Substitutions in a nanobody designed against NrdI

The target is protein NrdI from the Terrabacteria group.

Target sequence: MLIVYASKTGNVERFVRKLPAPRLLRICTGEEEVSEPCVLLTYTTGLGQVPPEVERFARRNQTHIRAVAASGNRNWGSNYAKAADRLAASFGFKVIHKFELSGRTEDVTRFWEGVRALALPRA

Starting nanobody, numbered sequentially along the chain: QVQLVESGGGLVQAGGSLRLSCTASGRTGIISEVAWFRQAPGKERDRVSAIYFSDGETWYHDSVKGRFTISRDNAKNTVYLQMNSLKPEDTAVYYCAATVLDPSPSFTFSDYWGQGTQVTVSS

Structure prediction before any mutation:
């Protein structure tokens, strides 16, 4: 599975490095192109905004993005990891996980549970 | 592998309706979603609507919300896009795409695309 991510302060970078044997692509400009299905991991800027490079990447590559996850800070209240919700509204990507800062071991587990849930019926 | 066949396109006057069908055959893994995309001449392929197989949720791009309805008939392995109140701006080739998730240890997404069906809306 290809994981595409953006990281400003290192939080998302540290999270993706916790994943076992990941295939990674870092968004630098947002003009990167993918030719295979991917999961998008982003940080959240300002008052819950999608980073400009992430929005640009999502628009160019929407045919390949199957799910999104976001890092946030719970001190931002309703803006916690809101970049994922904005991407879901704009492009229809499923939000599979939100985690605080660089995440914990539990967040790695929840991330993979979120991916599996894309294929499984809910009870 | 999965094969997809679209049908139901054609020429219709503005304000008219069409129903597109996307019928799946074959089998490799579990379909996690079916989405409709459209591509007008000289434009990128844009996501129009999706139905998620795990929970039955649907998504619509703002430009079609309230006019288009995506639905699923499991008995016929078919996803429909009912298009009402059609506008000349809806003129495009419409593609269905199925995303298959293999939940093996590394999780693999595979995308399957139909060949497209032309929808032309005259004023």
């Amino acid at each position: 599975m290809l994981i595409v991510y953006a990281s400003k302060t290192g939080n998302v970078e540290r999270f993706v490095r916790k994943l076992p044997a990941p295939r990674l692509l870092r968004i630098c400009t947002g003009e990167e192109e993918v030719s295979e299905p991917c999961v998008l991991l982003t940080y959240t800027t300002g008052l819950g905004q999608v980073p400009p490079e992430v929005e640009r990447f999502a628009r160019r590559n929407q045919t390949h993005i199957r799910a999104v996850a976001a890092s946030g800070n719970r001190n931002w209240g309703s803006n916690y990891a809101k970049a994922a919700d904005r991407l879901a509204a704009s492009f229809g990507f499923k939000v599979i996980h939100k985690f605080e800062l660089s995440g914990r071991t539990e967040d790695v587990t929840r991330f993979w549970e979120g991916v599996r849930a894309l294929a499984l019926p809910r009870a | 592998q999965v094969q997809l066949v679209e049908s139901g396109g054609g020429l219709v006057q503005a304000g008219g309706s069409l129903r597109l069908s996307c019928t799946a055959s074959g089998r490799t893994g579990i379909i996690s979603e079916v989405a409709w995309f459209r591509q007008a001449p000289g434009k990128e392929r844009d996501r129009v609507s999706a139905i998620y197989f795990s929970d039955g949720e649907t998504w619509y791009h703002d430009s079609v919300k309230g006019r288009f309805t995506i639905s699923r008939d499991n008995a016929k392995n078919t996803v429909y896009l009912q298009m009402n109140s059609l506008k000349p701006e809806d003129t495009a080739v419409y593609y269905c795409a199925a995303t298959v998730l293999d939940p093996s240890p590394s999780f693999t997404f595979s995308d399957y695309w139909g060949q497209g069906t032309q929808v032309t809306v005259s004023s």

All structures and effects on binding are computed, not measured, and reflect how a structure prediction model judges the interface.

1. The starting nanobody, the current lead, receives leucine in place of Ser54, alanine in place of Phe109 and asparagine in place of Asp111. In CDR2, Ser54 shares a backbone hydrogen bond with target Arg122. In CDR3, Phe109 rests against target Met1, Pro37, Val39, Arg66 and Leu118, while Asp111 forms a salt bridge with that Arg66. Predicted affinity decreases sharply, and no reliable binding mode emerges. Losing both a well-packed ring and a charge pair is a plausible cause, though the effects cannot be separated.

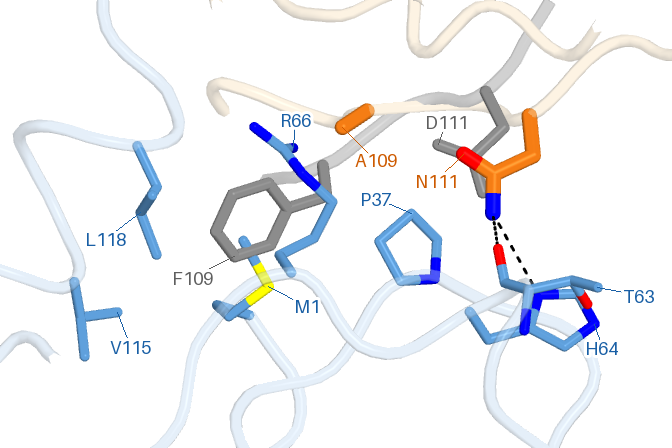
Alanine in place of Phe109 and asparagine in place of Asp111, with old side chains gray, new ones orange and target residues, including Pro37, Arg66 and Leu118, blue. In every panel, a dashed line is a polar contact in that particular model; the description keeps to bonds found in a majority of the models.

2. This design has phenylalanine in place of Ile30, alanine in place of Leu101 and arginine in place of Ser106. Ile30 of CDR1 touches target Ala119; in CDR3, Leu101 lies against the target's helical Leu118 and Ala119, and Ser106 has no consistent partner. The design scores far below the current lead and cannot be placed confidently. Alanine may leave the nonpolar helix surface uncovered, or either larger newcomer may fit poorly.

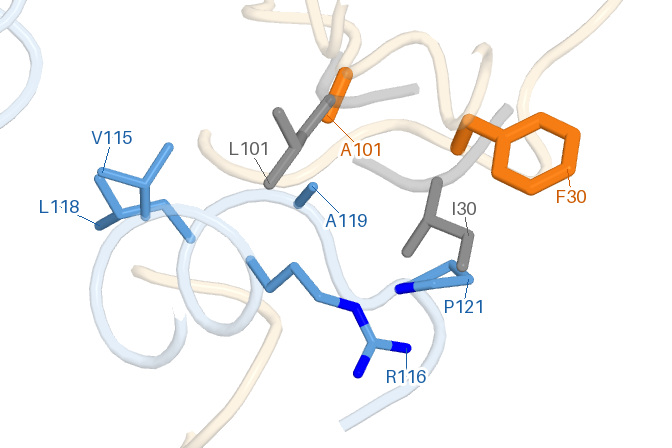
Alanine in place of Leu101 and phenylalanine in place of Ile30, near target Val115, Leu118 and Ala119.

3. The only substitution is isoleucine in place of Trp59, a CDR2 residue that hydrogen-bonds to the backbone of target Ala89 and lies against target Phe91 and Gly92. It is predicted to diminish binding greatly. The resulting complex is uncertain, but the chemistry suggests a reason: isoleucine, although hydrophobic, has neither the broad face of the indole ring nor its hydrogen-bond donor.

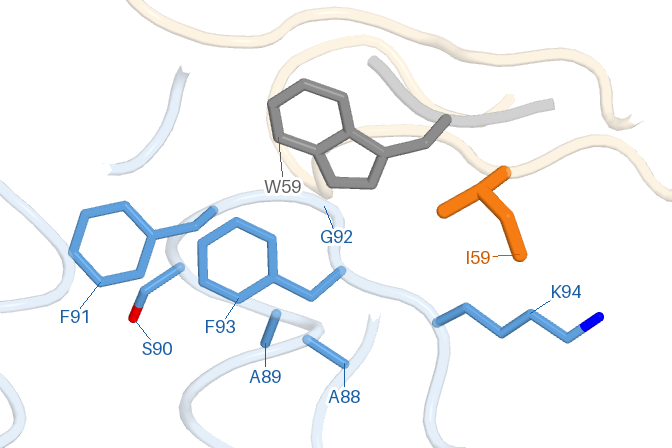
Isoleucine in place of Trp59, beside target Ala89, Phe91 and Gly92.

4. Lysine in place of Ser32 accompanies alanine in place of Asp55 and leucine in place of Phe107. Ser32 of CDR1 touches target Leu118, Asp55 of CDR2 pairs with target Lys94, and Phe107 of CDR3 covers the target's helical Trp112, Val115 and Arg116. The combination is predicted to be severely damaging, with no dependable orientation on the target. The missing salt bridge, the smaller nonpolar cover and a new charge beside a leucine could each contribute.

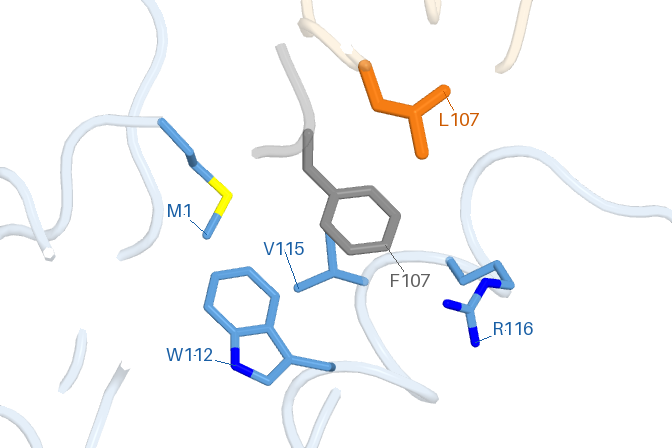
Leucine in place of Phe107, overlaid on the earlier design's pose near target Trp112, Val115 and Arg116.

5. Glycine stands in place of Tyr52, which reaches from CDR2 to hydrogen-bond with the backbone of target Gly92 and lean against target Lys94. In silico, the design underperforms the current lead by a wide margin, and its contacts are unresolved. Removing the side chain probably sacrifices both interactions, and glycine may also loosen the loop.

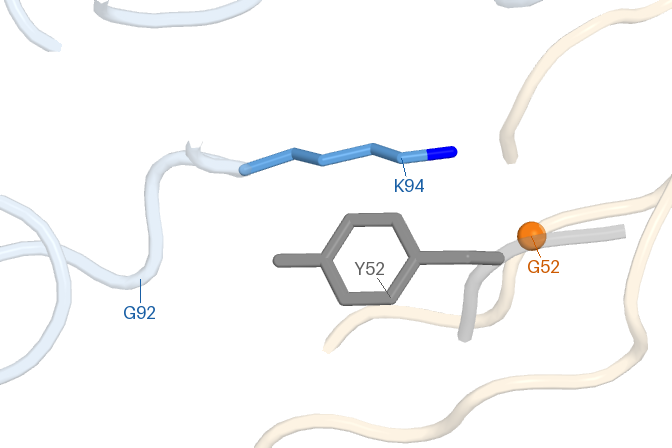
Glycine in place of Tyr52, with target Gly92 and Lys94.

6. The nanobody takes tryptophan in place of Asp55, the salt-bridge partner of target Lys94. Predicted affinity decreases steeply, leaving no trustworthy complex to inspect. A small acid appears to suit this basic patch much better than a large neutral ring, although lost charge and added bulk cannot be told apart here.

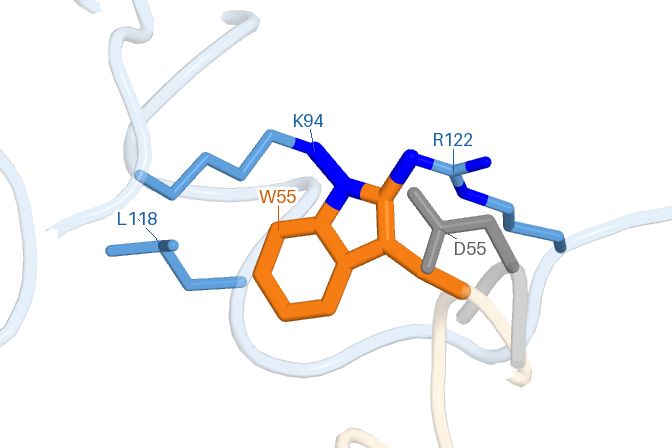
Tryptophan in place of Asp55, near target Lys94, Leu118 and Arg122.

7. Here the substitution is phenylalanine in place of Asp111, whose carboxylate pairs with Arg66 in a target loop. The result scores far below the current lead, and its position on the target is uncertain. A bulky nonpolar ring is probably a poor match for the polar surroundings of target Thr63, His64 and Arg66.

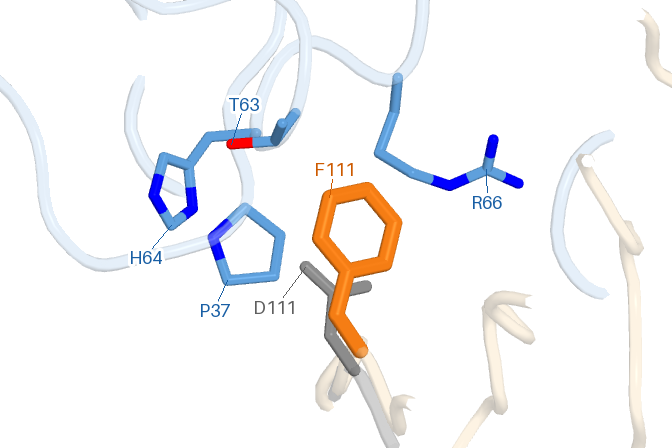
Phenylalanine in place of Asp111, with target Pro37, Thr63, His64 and Arg66.

8. This design combines valine in place of Ile30, isoleucine in place of Asp55 and leucine in place of Phe109. On the target, the original residues meet Ala119, Lys94 and the patch around Pro37, Val39 and Leu118, respectively. The substitutions are predicted to diminish binding severely, and no convincing arrangement is found. Positions 30 and 109 stay hydrophobic but shrink, so looser packing may add to the loss of the acid at 55.

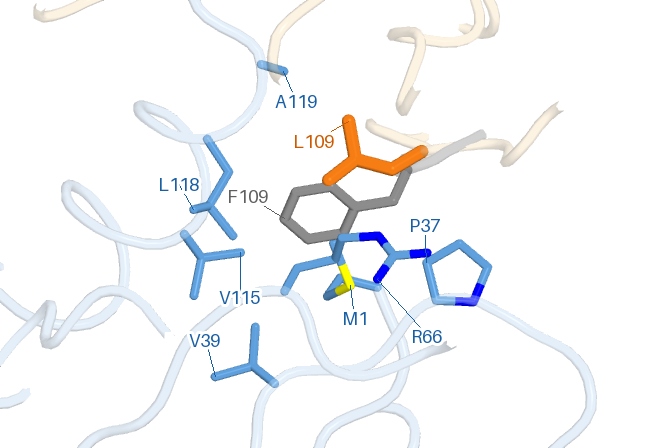
Leucine in place of Phe109, among target Met1, Pro37, Val39, Arg66 and Leu118.

9. Alanine in place of Ser32 joins glutamine in place of Asp55 and tryptophan in place of Phe109. Ser32 borders target Leu118, Asp55 pairs with target Lys94, and Phe109 occupies the patch around target Pro37 and Val39. The design underperforms heavily in silico, without a settled binding mode. Glutamine is polar but cannot form a salt bridge, and tryptophan is aromatic but differently shaped; either difference might matter.

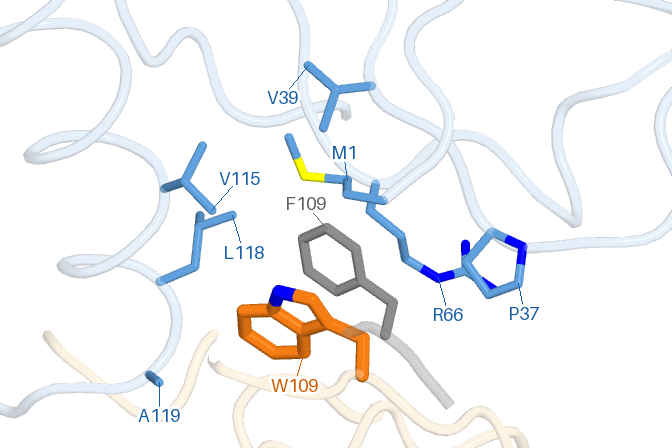
Tryptophan in place of Phe109, overlaid on the earlier design's pose among target Pro37, Val39, Arg66 and Leu118.

10. Glycine stands in place of Ser106, a CDR3 residue with no lasting contact with the target. The substitution is predicted to boost binding, and this design becomes the current lead. Gly106 makes a backbone-to-backbone hydrogen bond with target Met1. Glycine permits backbone angles that other residues disfavor, which may let the loop turn toward this partner.

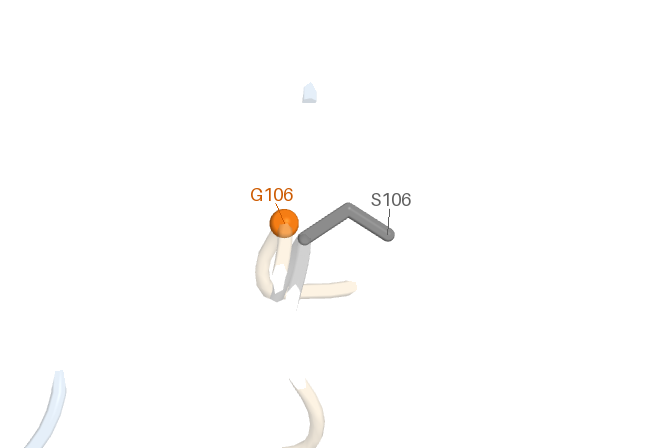
Glycine in place of Ser106, with no target residue close enough to be drawn.

11. With Gly106 retained, the nanobody receives isoleucine in place of Ser32, aspartate in place of Glu33 and asparagine in place of Asp111. Ser32 touches target Leu118, Glu33 of CDR1 only grazes target Arg66, and Asp111 forms a salt bridge with that arginine. Predicted affinity decreases greatly, and the new contacts cannot be established. Shortening one acid and neutralizing another may weaken the attraction to Arg66, while isoleucine could crowd the target helix.

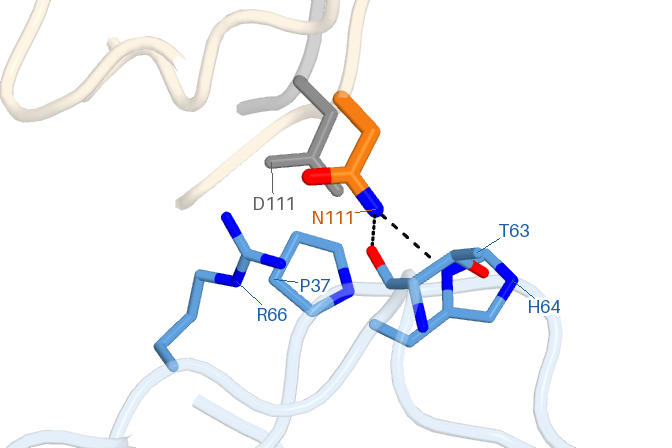
Asparagine in place of Asp111, with target Pro37, Thr63, His64 and Arg66.

12. The substitutions are leucine in place of Ile30, leucine in place of Pro103 and glutamate in place of Asp111. Ile30 touches target Ala119, Pro103 of CDR3 brushes target Arg116, and Asp111 pairs with target Arg66. The design outperforms the current lead in silico and succeeds it, carrying all three forward with Gly106. Leu103 now lies against target Arg116, Ala119 and Leu120, whereas Leu30 has no steady partner. Glu111 trades the salt bridge for contact with target Pro37 and a hydrogen bond to target His64, so that bridge appears dispensable here. The gain may come from fuller coverage of the helix end or from glutamate's longer reach, but neither is tested alone.

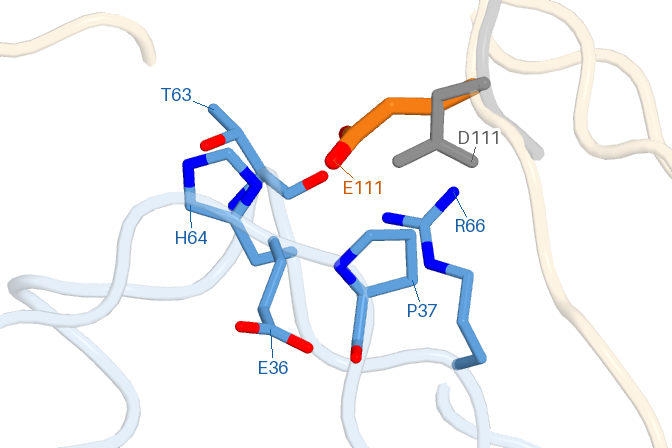
Glutamate in place of Asp111, with target Glu36, Pro37, Thr63, His64 and Arg66.

13. Histidine in place of Ser32 comes with asparagine in place of Tyr52 and tyrosine in place of Leu101. In the current lead, Ser32 skims target Leu118 and Ala119, Tyr52 engages target Gly92 and Lys94, and Leu101 nestles against target Val115, Leu118 and Ala119. The set is predicted to be highly damaging, and the complex is poorly defined. Asparagine may be too short to do tyrosine's work, consistent with design 5, and the new rings may not fit against the helix.

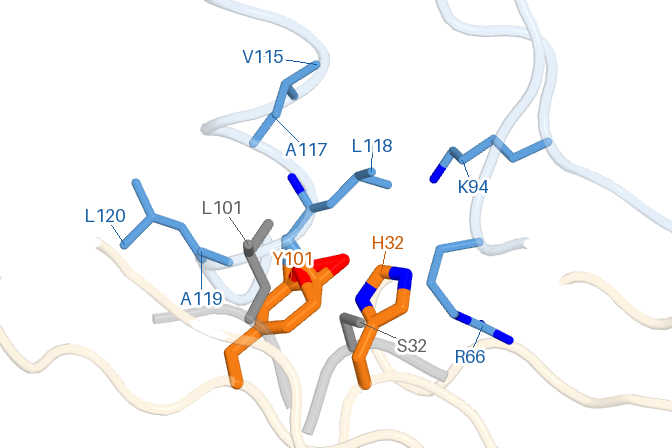
Tyrosine in place of Leu101 and histidine in place of Ser32, near target Val115, Leu118 and Ala119.

14. This design has histidine in place of Ser54, asparagine in place of Asp55 and tryptophan in place of Phe109. Ser54 lightly touches the target's C-terminal stretch, Asp55 now forms salt bridges with target Lys94 and Arg122, and Phe109 meets target Met1, Pro37, Val39, Arg66, Val115 and Leu118. It scores far below the current lead. His54 settles against target Leu120, but Asn55 keeps only a glancing contact with Lys94. Trp109 stays in the same patch, gaining target Cys38 and losing Val115. Elsewhere, nanobody Leu103 parts from target Leu120, and nanobody Phe107 from target Arg116. The lost salt bridges are a likely cost, and the larger ring may also displace CDR3.

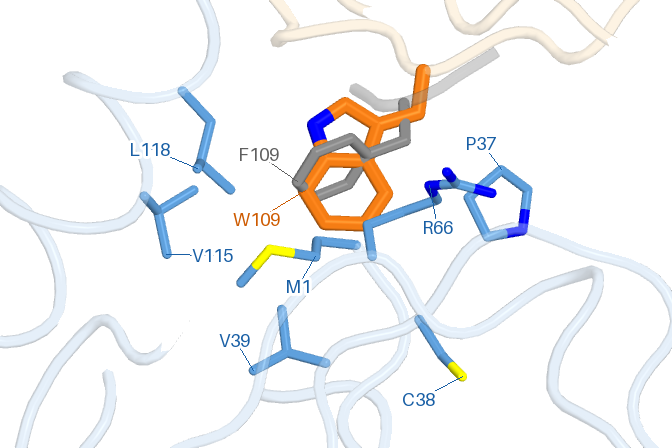
Tryptophan in place of Phe109, among target Pro37, Cys38, Val39, Val115 and Leu118.

15. CDR3 receives arginine in place of Thr99, serine in place of Phe107 and tyrosine in place of Phe109. Thr99 touches and hydrogen-bonds to target Arg66, Phe107 covers target Trp112, Val115 and Arg116, and Phe109 fills the adjoining patch. A large decrease in predicted affinity follows, with no reliable placement, so the current lead stands. Arginine may repel Arg66, serine gives up the aromatic cover, and tyrosine may bury a hydroxyl among nonpolar groups; their separate shares are unknown.

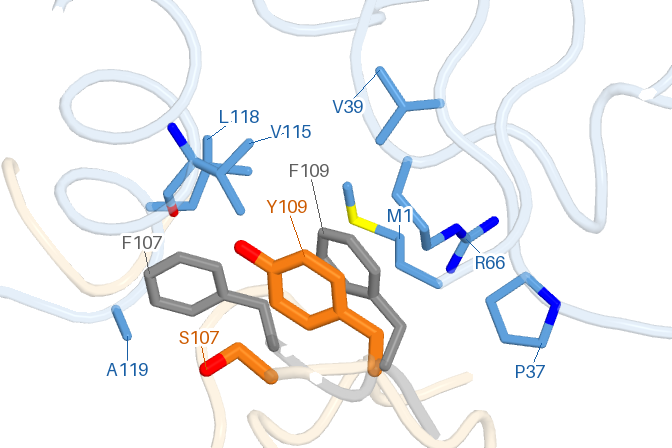
Tyrosine in place of Phe109 and serine in place of Phe107, overlaid on the earlier design's pose near target Pro37, Arg66, Val115 and Leu118.

The best design overall is design 12, which carries Leu30, Leu103, Gly106 and Glu111. It scores far above the starting nanobody, and its interface is predicted with confidence.

Final sequence: QVQLVESGGGLVQAGGSLRLSCTASGRTGLISEVAWFRQAPGKERDRVSAIYFSDGETWYHDSVKGRFTISRDNAKNTVYLQMNSLKPEDTAVYYCAATVLDLSPGFTFSEYWGQGTQVTVSS

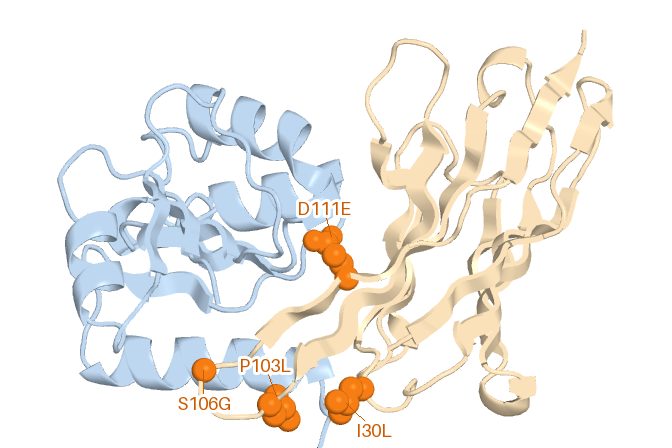
The whole final complex, with the target pale blue, the nanobody pale orange and the side chains that differ from the start as orange spheres.

Against NrdI, the predictions favor a CDR2 with aromatic side chains that can also hydrogen-bond. Tyr52 and Trp59 engage the target backbone between Ala88 and Gly92, while Asp55 and Glu57 supply negative charge to target Lys94, with Asp55 also reaching target Arg122. Single substitutions support the importance of positions 52, 55 and 59. In the framework, Phe37, Arg45, Asp46, Arg47 and Trp113 meet target Gln62 or Thr63, though their contribution is untested.

In CDR3, the predictions favor leucines at 101 and 103 and phenylalanines at 107 and 109, covering the target's C-terminal helix and the neighboring patch at Pro37 and Val39. They also favor a small polar residue at 99, facing target Arg66, and an acid at 111, near target His64. These preferences rest mostly on modelled contacts and combined substitutions; only glycine at 106 is predicted to be advantageous on its own. The changes to avoid are removing the rings at 52 or 59 and putting bulky nonpolar groups at 55 or 111. With less certainty, the predictions also argue against neutralizing those acids, enlarging Ser32, or resizing Leu101, Phe107 or Phe109.